Interviewer: Which surface does this minibinder cover? The target is a UspA domain protein from Dethiobacter alkaliphilus.

Target sequence: MKILVCVDGSEQSKRALEETVYIAGGYNVEEVSVIHVLNYRPESHGEVAFPANEHLEYYNQLKHKAKSDSQHILSEAVELLESKKLKVTPIFEEGHPATIINKLAEAEGYDIIILGSKGLSGLKKVLFGSVSNAVLQGAQCNVYIVK

Starting binder: MRVILVFIFRIDENGELEPYLNNREYEELSEEEAKKLVERLAKEGLIDEKDVPLLLRLSKGVFMVRHGKVLTAFVYED

Computed backbone of the complex, before any changes:
Amino acid sequence: MKILVCVDGSEQSKRALEETVYIAGGYNVEEVSVIHVLNYRPESHGEVAFPANEHLEYYNQLKHKAKSDSQHILSEAVELLESKKLKVTPIFEEGHPATIINKLAEAEGYDIIILGSKGLSGLKKVLFGSVSNAVLQGAQCNVYIVK
Amino acid sequence: MRVILVFIFRIDENGELEPYLNNREYEELSEEEAKKLVERLAKEGLIDEKDVPLLLRLSKGVFMVRHGKVLTAFVYED
Repeated sequence: MKILVCVDGSEQSKRALEETVYIAGGYNVEEVSVIHVLNYRPESHGEVAFPANEHLEYYNQLKHKAKSDSQHILSEAVELLESKKLKVTPIFEEGHPATIINKLAEAEGYDIIILGSKGLSGLKKVLFGSVSNAVLQGAQCNVYIVK
Repeated sequence: MRVILVFIFRIDENGELEPYLNNREYEELSEEEAKKLVERLAKEGLIDEKDVPLLLRLSKGVFMVRHGKVLTAFVYED
């Protein structure tokens, strides 16, 4: 069983990591892959993306900070899984999370994608976070959404 | 075993999901009832037999299994 667990630093993704340990233990899985996707877009996080000079340097500093914060998220996930005696392959990507996750899972032959979800209460409507729903719609393998 | 709701979808020729069965077919199953259901779905070709052990092990969240053009969502409640 080849496992891809997705993290974003939320409590939900921490629960996904814990379930990954549970599944790995039950299947004698010794190594897992952990992905974090940085989706930094000016229009999503800032009001105006402006011009070349000093604003470009400021924009680049913000982007560098976002990458550093994202790499910290990934590092903490790796430490948690390694503390449970798993060999971990860390993956850092930038772009649209669901697109990258689904393409990677297909290309690398993952059997299961594990991710956290917000608000599983009210399952009469299948309400997932935007990334979870997009992963489910595009996935070519099994998907486990952890509450 | 927790409460299980099961939803079965078929992927049409455009890649869109359409409901295959009633979304309230199964509620609050014992471990033995859940095993029988999962074994029946595998025999009917709606889920892959390789996924049965994990389906019976999980106790929370949503596990979506794919088998050909069929998607089956198992909802667990804690």

Designer: It covers a strand and the helix beside it. The binder's third strand pairs with target V143 and I145, while its second helix and the following loop lie against target E19, Y22, I23 and Y27. Every structure here, and every gain, loss or tie, is computed rather than measured.

Interviewer: We begin with L to F at position 58 and M to E at position 64. Binder L58, in the loop, touches target I23 and Y144, and M64, in the strand, touches target L136. Which way does predicted binding move?

Designer: Sharply downward. The binder shifts, and F58 finds no stable contact. E64 keeps its backbone pairing but puts a charge against greasy target L136. Either edit could be responsible.

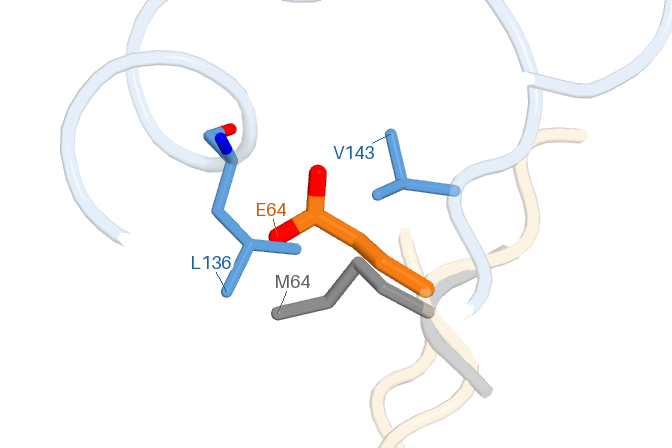
M to E at position 64 near target L136 and V143, with the old side chain gray, the new one orange and target residues blue. Throughout, dashed lines are the polar contacts of just the one model drawn; only those that persist from model to model count as bonds in the text.

Interviewer: Take P to S at position 53 and L to I at position 54, both helical. P53 grazes target Y27, and L54 rests against target I23 and Y27. Is that a predicted upgrade?

Designer: No, a sideways move. S53 hydrogen-bonds to target Y27, and I54 keeps leucine's contacts, as suits a similarly sized hydrophobe. The working design stays.

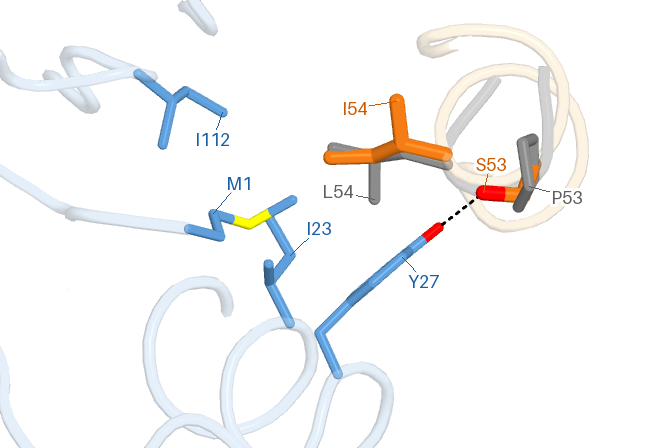
L to I at position 54 and P to S at position 53, with target I23 and Y27.

Interviewer: Now L to V at position 54, E to F at position 77 and D to A at position 78. Of those tail residues, only D78 brushes the target, at K147. Is this design expected to outperform the working design?

Designer: No, it underperforms. V54 touches target G26 and Y27 but misses I23, and binder K60 loses its salt bridge to target E19. The new tail makes no steady contact. Valine may be too short.

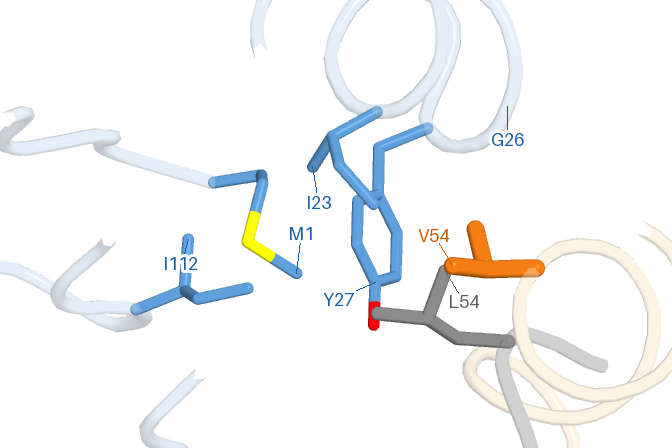
L to V at position 54, with target I23, G26 and Y27.

Interviewer: What about N to P at position 22, P to E at position 53 and L to A at position 58? Binder N22 has no regular partner, while L58 spans target I23 and Y144. Where does the prediction go?

Designer: Far down. A58 reaches only target Y144, and binder R57 loses its hydrogen bonds with target Y22. P22 and E53 add no real contact. Alanine probably leaves a hydrophobic gap.

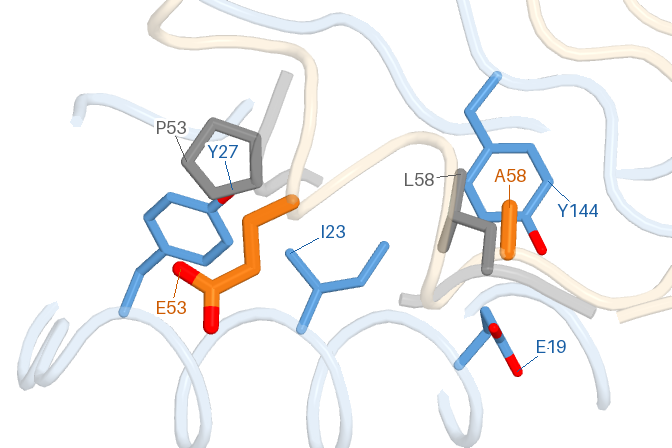
L to A at position 58 and P to E at position 53, with target I23, Y27 and Y144.

Interviewer: Try P to I at position 53, L to A at position 58 and K to R at position 60. K60 is the loop residue salt-bridged to target E19. A modelled upgrade?

Designer: No, a downgrade. I53 leans on target Y27, but A58 again misses I23. R60 loses the salt bridge and approaches target R15, where like charges may repel.

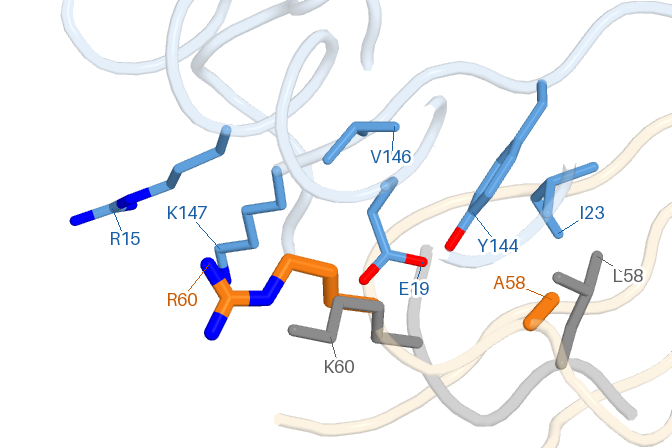
K to R at position 60 and L to A at position 58, with target R15, E19, I23 and Y144.

Interviewer: Then Y to F at position 26, F to L at position 63 and T to V at position 72. Only F63 has steady contacts, with target I112, N142, V143 and Y144. Does this outperform in the predictions?

Designer: Yes, and all these edits enter the working design. L63 touches just target Y144, while F26 and V72 stay off the interface. The contacts don't explain the gain, and no edit can be credited alone.

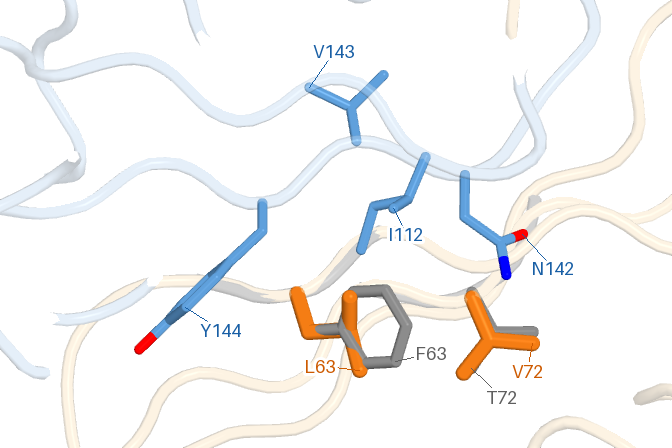
F to L at position 63 and T to V at position 72, with target I112, N142, V143 and Y144.

Interviewer: Consider D to N at position 51 with K to R at position 60. Helical D51 hydrogen-bonds to target N142, and K60 pairs with target E19. Which direction is computed?

Designer: Downward. N51 keeps the hydrogen bond, but R60 again gives up the salt bridge and sits near target R15. Lysine seems better placed between those opposite charges.

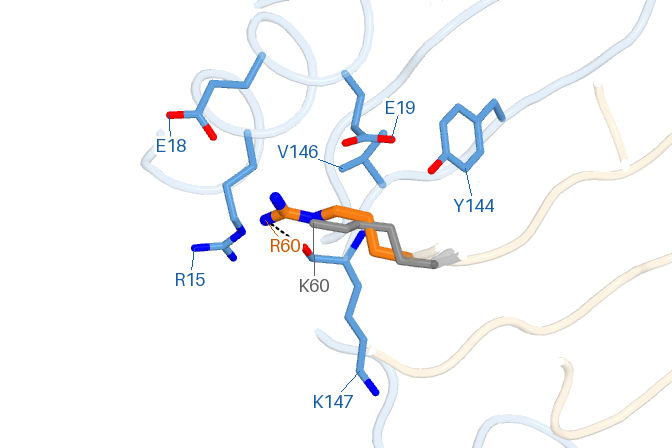
K to R at position 60, with target R15, E19 and K147.

Interviewer: Suppose D to E at position 51, L to A at position 58 and R to E at position 66. Strand residue R66 hydrogen-bonds to target N142 and the backbone of A139. Is an upgrade predicted?

Designer: No, a large downgrade, with a shifted binder. E51 still reaches target N142, but E66 trades its hydrogen bonds for contact with target V135, and A58 misses I23. Loosening both areas probably lets the binder slide.

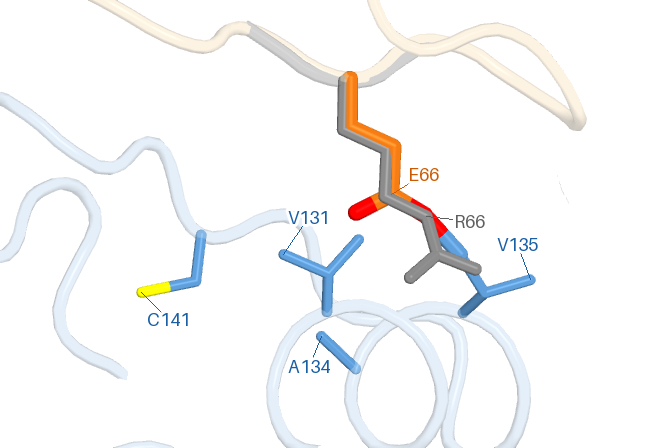
R to E at position 66 near target V131 and V135, with the old binder laid onto the new pose.

Interviewer: Next, L to M at position 5, R to L at position 57 and L to M at position 58. L5, in the first strand, touches target L123. Helical R57 lies against target Y22 and hydrogen-bonds with it. Should this outperform, by prediction?

Designer: No, it underperforms. M5 lets go of target L123, and L57 gains target I23 but drops its side-chain hydrogen bond. M58 preserves leucine's contacts. The cause can't be separated out.

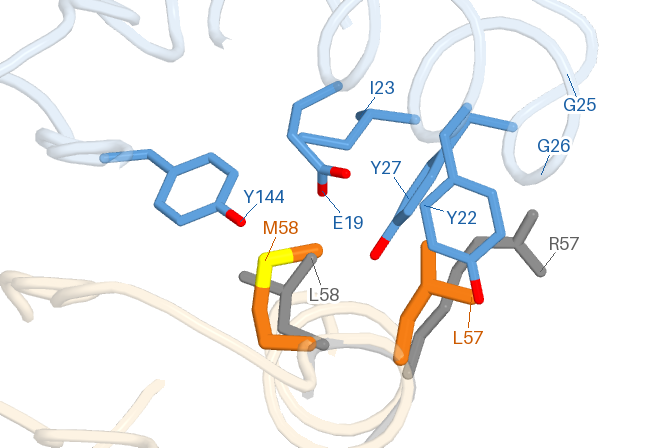
R to L at position 57 and L to M at position 58, with target Y22, I23 and Y144.

Interviewer: And I to V at position 4 with L to V at position 71? Neither strand residue holds the target. How does predicted binding move?

Designer: It stays about flat. Neither valine makes steady contact, which probably explains the tolerance. The working design is unchanged.

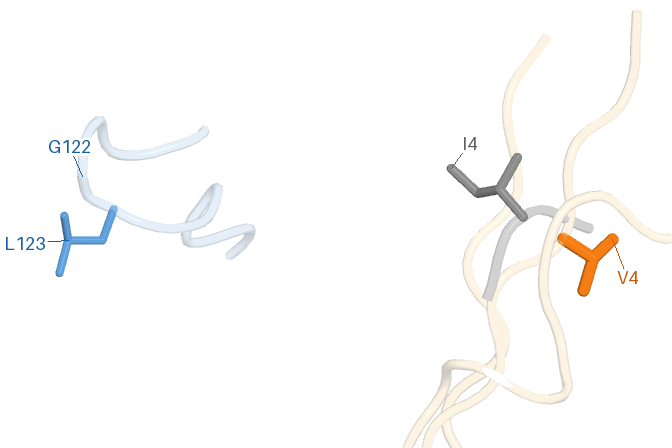
I to V at position 4, with target G122 and L123.

Interviewer: Take D to P at position 51 and V to A at position 62. D51 bonds to target N142, while V62 touches target F128 and pairs with I145. An expected upgrade?

Designer: No, a steep downgrade. P51 only skims target N142, and binder R66 loses its bond there too. A62 keeps the backbone pairing but not target F128. Both lost side-chain contacts could matter, and proline may strain the helix.

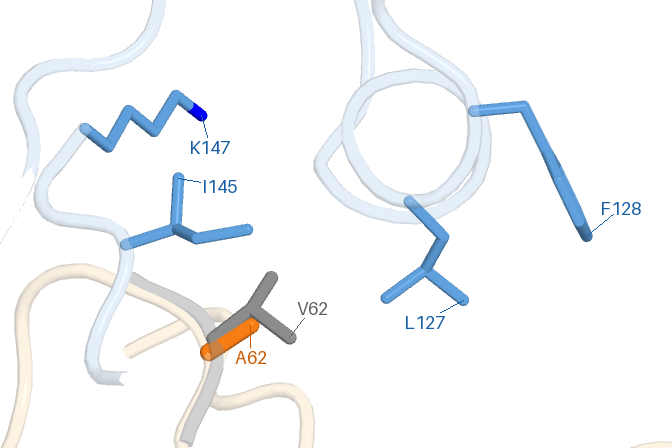
V to A at position 62, with target F128 and I145.

Interviewer: Now R to Y at position 57, L to F at position 58 and R to N at position 66. The old residues meet target Y22, the I23 and Y144 patch, and A139 and N142, respectively. Is it modelled to outperform?

Designer: No, it falls far short. The rings add contacts, Y57 with target I23 and G26, and F58 with target I112. But binder L54 loses target I23, K60 loses its salt bridge, and N66 loses target N142. The bulk may displace its neighbours.

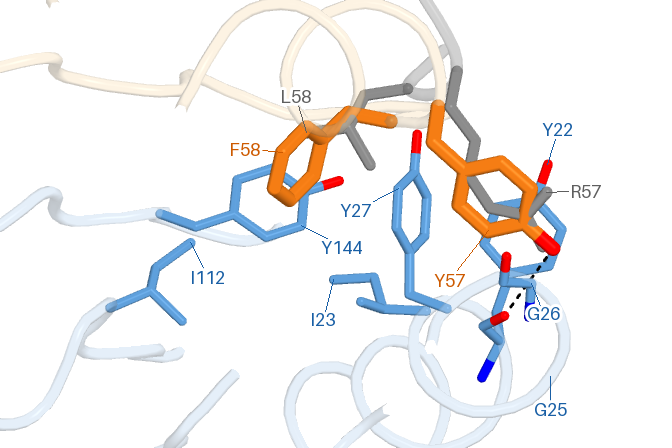
R to Y at position 57 and L to F at position 58, with target Y22, I23, I112 and Y144.

Interviewer: What of L to N at position 5 and L to H at position 63? These leucines touch target L123 and Y144, respectively. Which way is the prediction?

Designer: Steeply down. The binder can't be placed reliably, so new contacts are unknown. Polar replacements may spoil hydrophobic packing at the interface or within the binder.

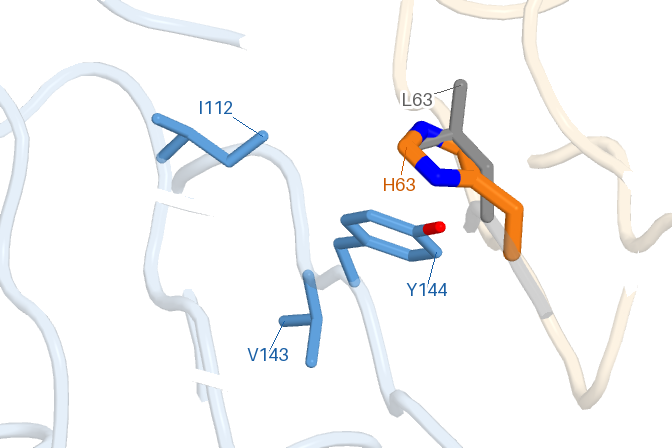
L to H at position 63, with target I112, V143 and Y144.

Interviewer: Try D to G at position 51, L to F at position 58 and L to W at position 63. D51 holds target N142, and both leucines meet target Y144. A predicted upgrade?

Designer: No, a severe downgrade, again without a trustworthy placement. Glycine has no side chain to hydrogen-bond with, and the rings may crowd target Y144, but that is conjecture.

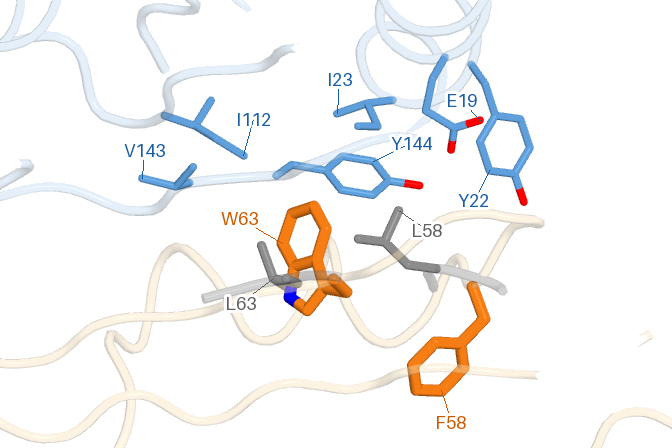
L to F at position 58 and L to W at position 63, with target I23, I112 and Y144.

Interviewer: Then R to M at position 57 and S to R at position 59. R57 engages target Y22, while loop residue S59 has no lasting partner. Is this computed to outperform?

Designer: Yes, and the working design takes both edits. M57 keeps the backbone hydrogen bond and lies against target Y22 and Y27, while R59 just brushes Y22. Flexible, nonpolar methionine plausibly suits those rings, though its effect isn't isolated.

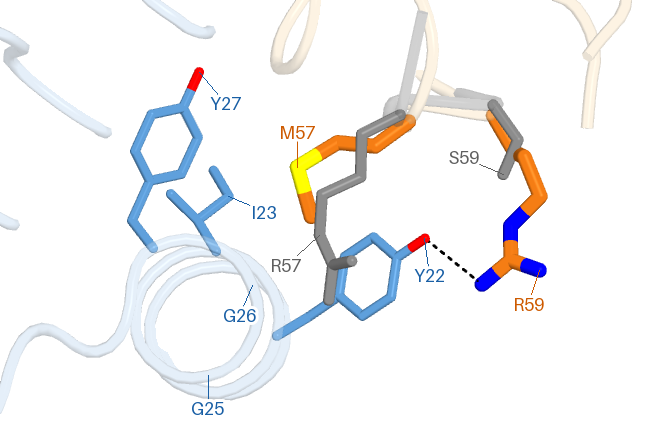
R to M at position 57 and S to R at position 59, with target Y22 and Y27.

Interviewer: Consider L to F at position 54 and K to V at position 60. L54 sits on target I23 and Y27, and K60 bridges to target E19. Where does modelled binding head?

Designer: Strongly downward. F54 spreads onto target M1 and I112 as well, but V60 abandons target E19 and touches K147. The missing charge pair is a likely cost, and the ring may contribute.

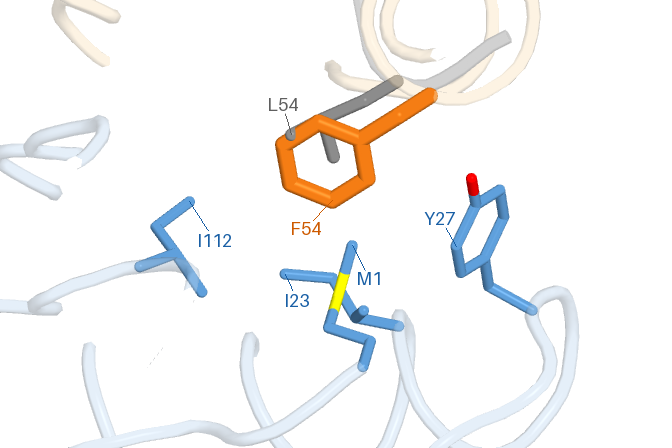
L to F at position 54, with target M1, I23, Y27 and I112.

Interviewer: Suppose L to F at position 17 and M to R at position 57. L17, in the second strand, touches target V131, and M57 spans target Y22 and Y27. An upgrade in the predictions?

Designer: No, a downgrade. F17 moves to target Q137. R57 regains its hydrogen bond to the backbone of target Y22 but loses Y27. Either lost hydrophobic contact might explain it.

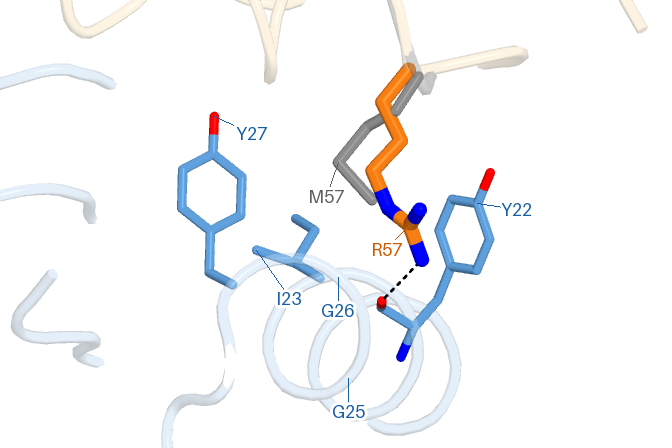
M to R at position 57, with target Y22 and Y27.

Interviewer: And F to Y at position 9 with E to H at position 16? Strand residue F9 touches target V131, and E16 grazes target Q137. Is it expected to outperform?

Designer: No, they perform alike, so neither edit is kept. Y9 loses steady contact, and H16 still only grazes. These look like peripheral contacts.

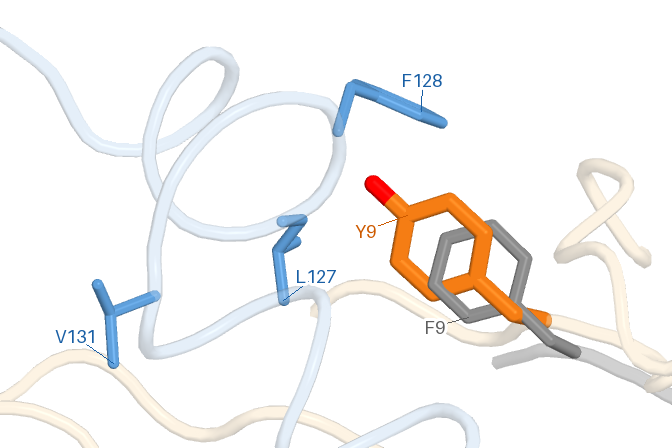
F to Y at position 9, with target L127, F128 and V131.

Interviewer: Take L to K at position 5 and M to R at position 57. L5 now has no steady target contact, while M57 covers both target tyrosines, Y22 and Y27. Which direction is predicted?

Designer: Downward. K5 makes no steady contact either, and R57 again loses target Y27. Both returns to arginine do worse, which points toward methionine, although each has a companion edit, and K5 could disturb the fold.

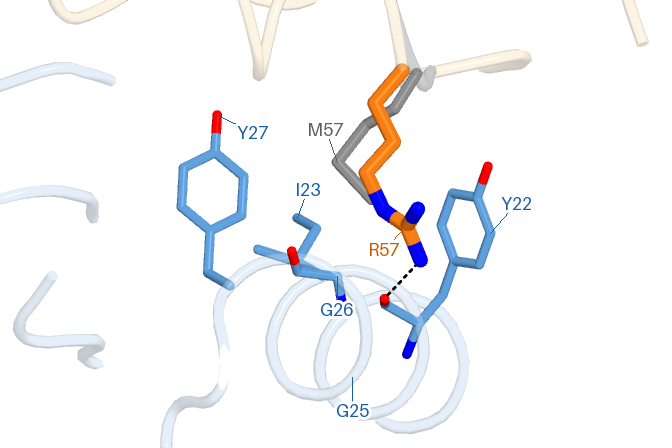
M to R at position 57, with target Y22, I23 and Y27.

Interviewer: Which design comes out best overall?

Designer: The one with F26, M57, R59, L63 and V72. It is predicted to bind far better than the start, with a confidently modelled interface.

Final binder: MRVILVFIFRIDENGELEPYLNNREFEELSEEEAKKLVERLAKEGLIDEKDVPLLLMLRKGVLMVRHGKVLVAFVYED

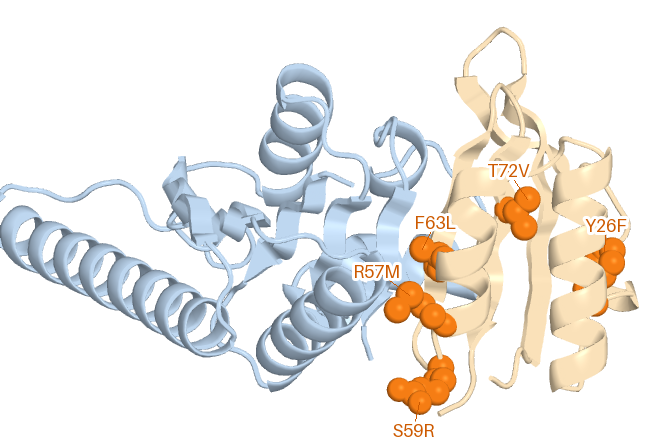
The whole final complex, with the target pale blue, the binder pale orange and side chains that differ from the start as orange spheres.

Interviewer: So what does this target want from a binder?

Designer: The predictions favor a paired strand flanked by moderately sized hydrophobes. Binder V62 and M64 pair with target I145 and V143, with M64 also covering target L136 and L63 meeting Y144. Against the target helix, they favor leucine or isoleucine at binder position 54, methionine at 57 and leucine at 58. The favored polar anchors are binder K60 for target E19, D51 for target N142, and R66 for target A139 and N142.

They disfavor aromatic rings at binder positions 54 and 58, alanine at 58 or 62, arginine or valine at 60, proline or glycine at 51, histidine or tryptophan at 63, and glutamate at 64 or 66. Since edits always come in groups, each preference is an inference, and extra contacts alone are a poor guide to predicted binding.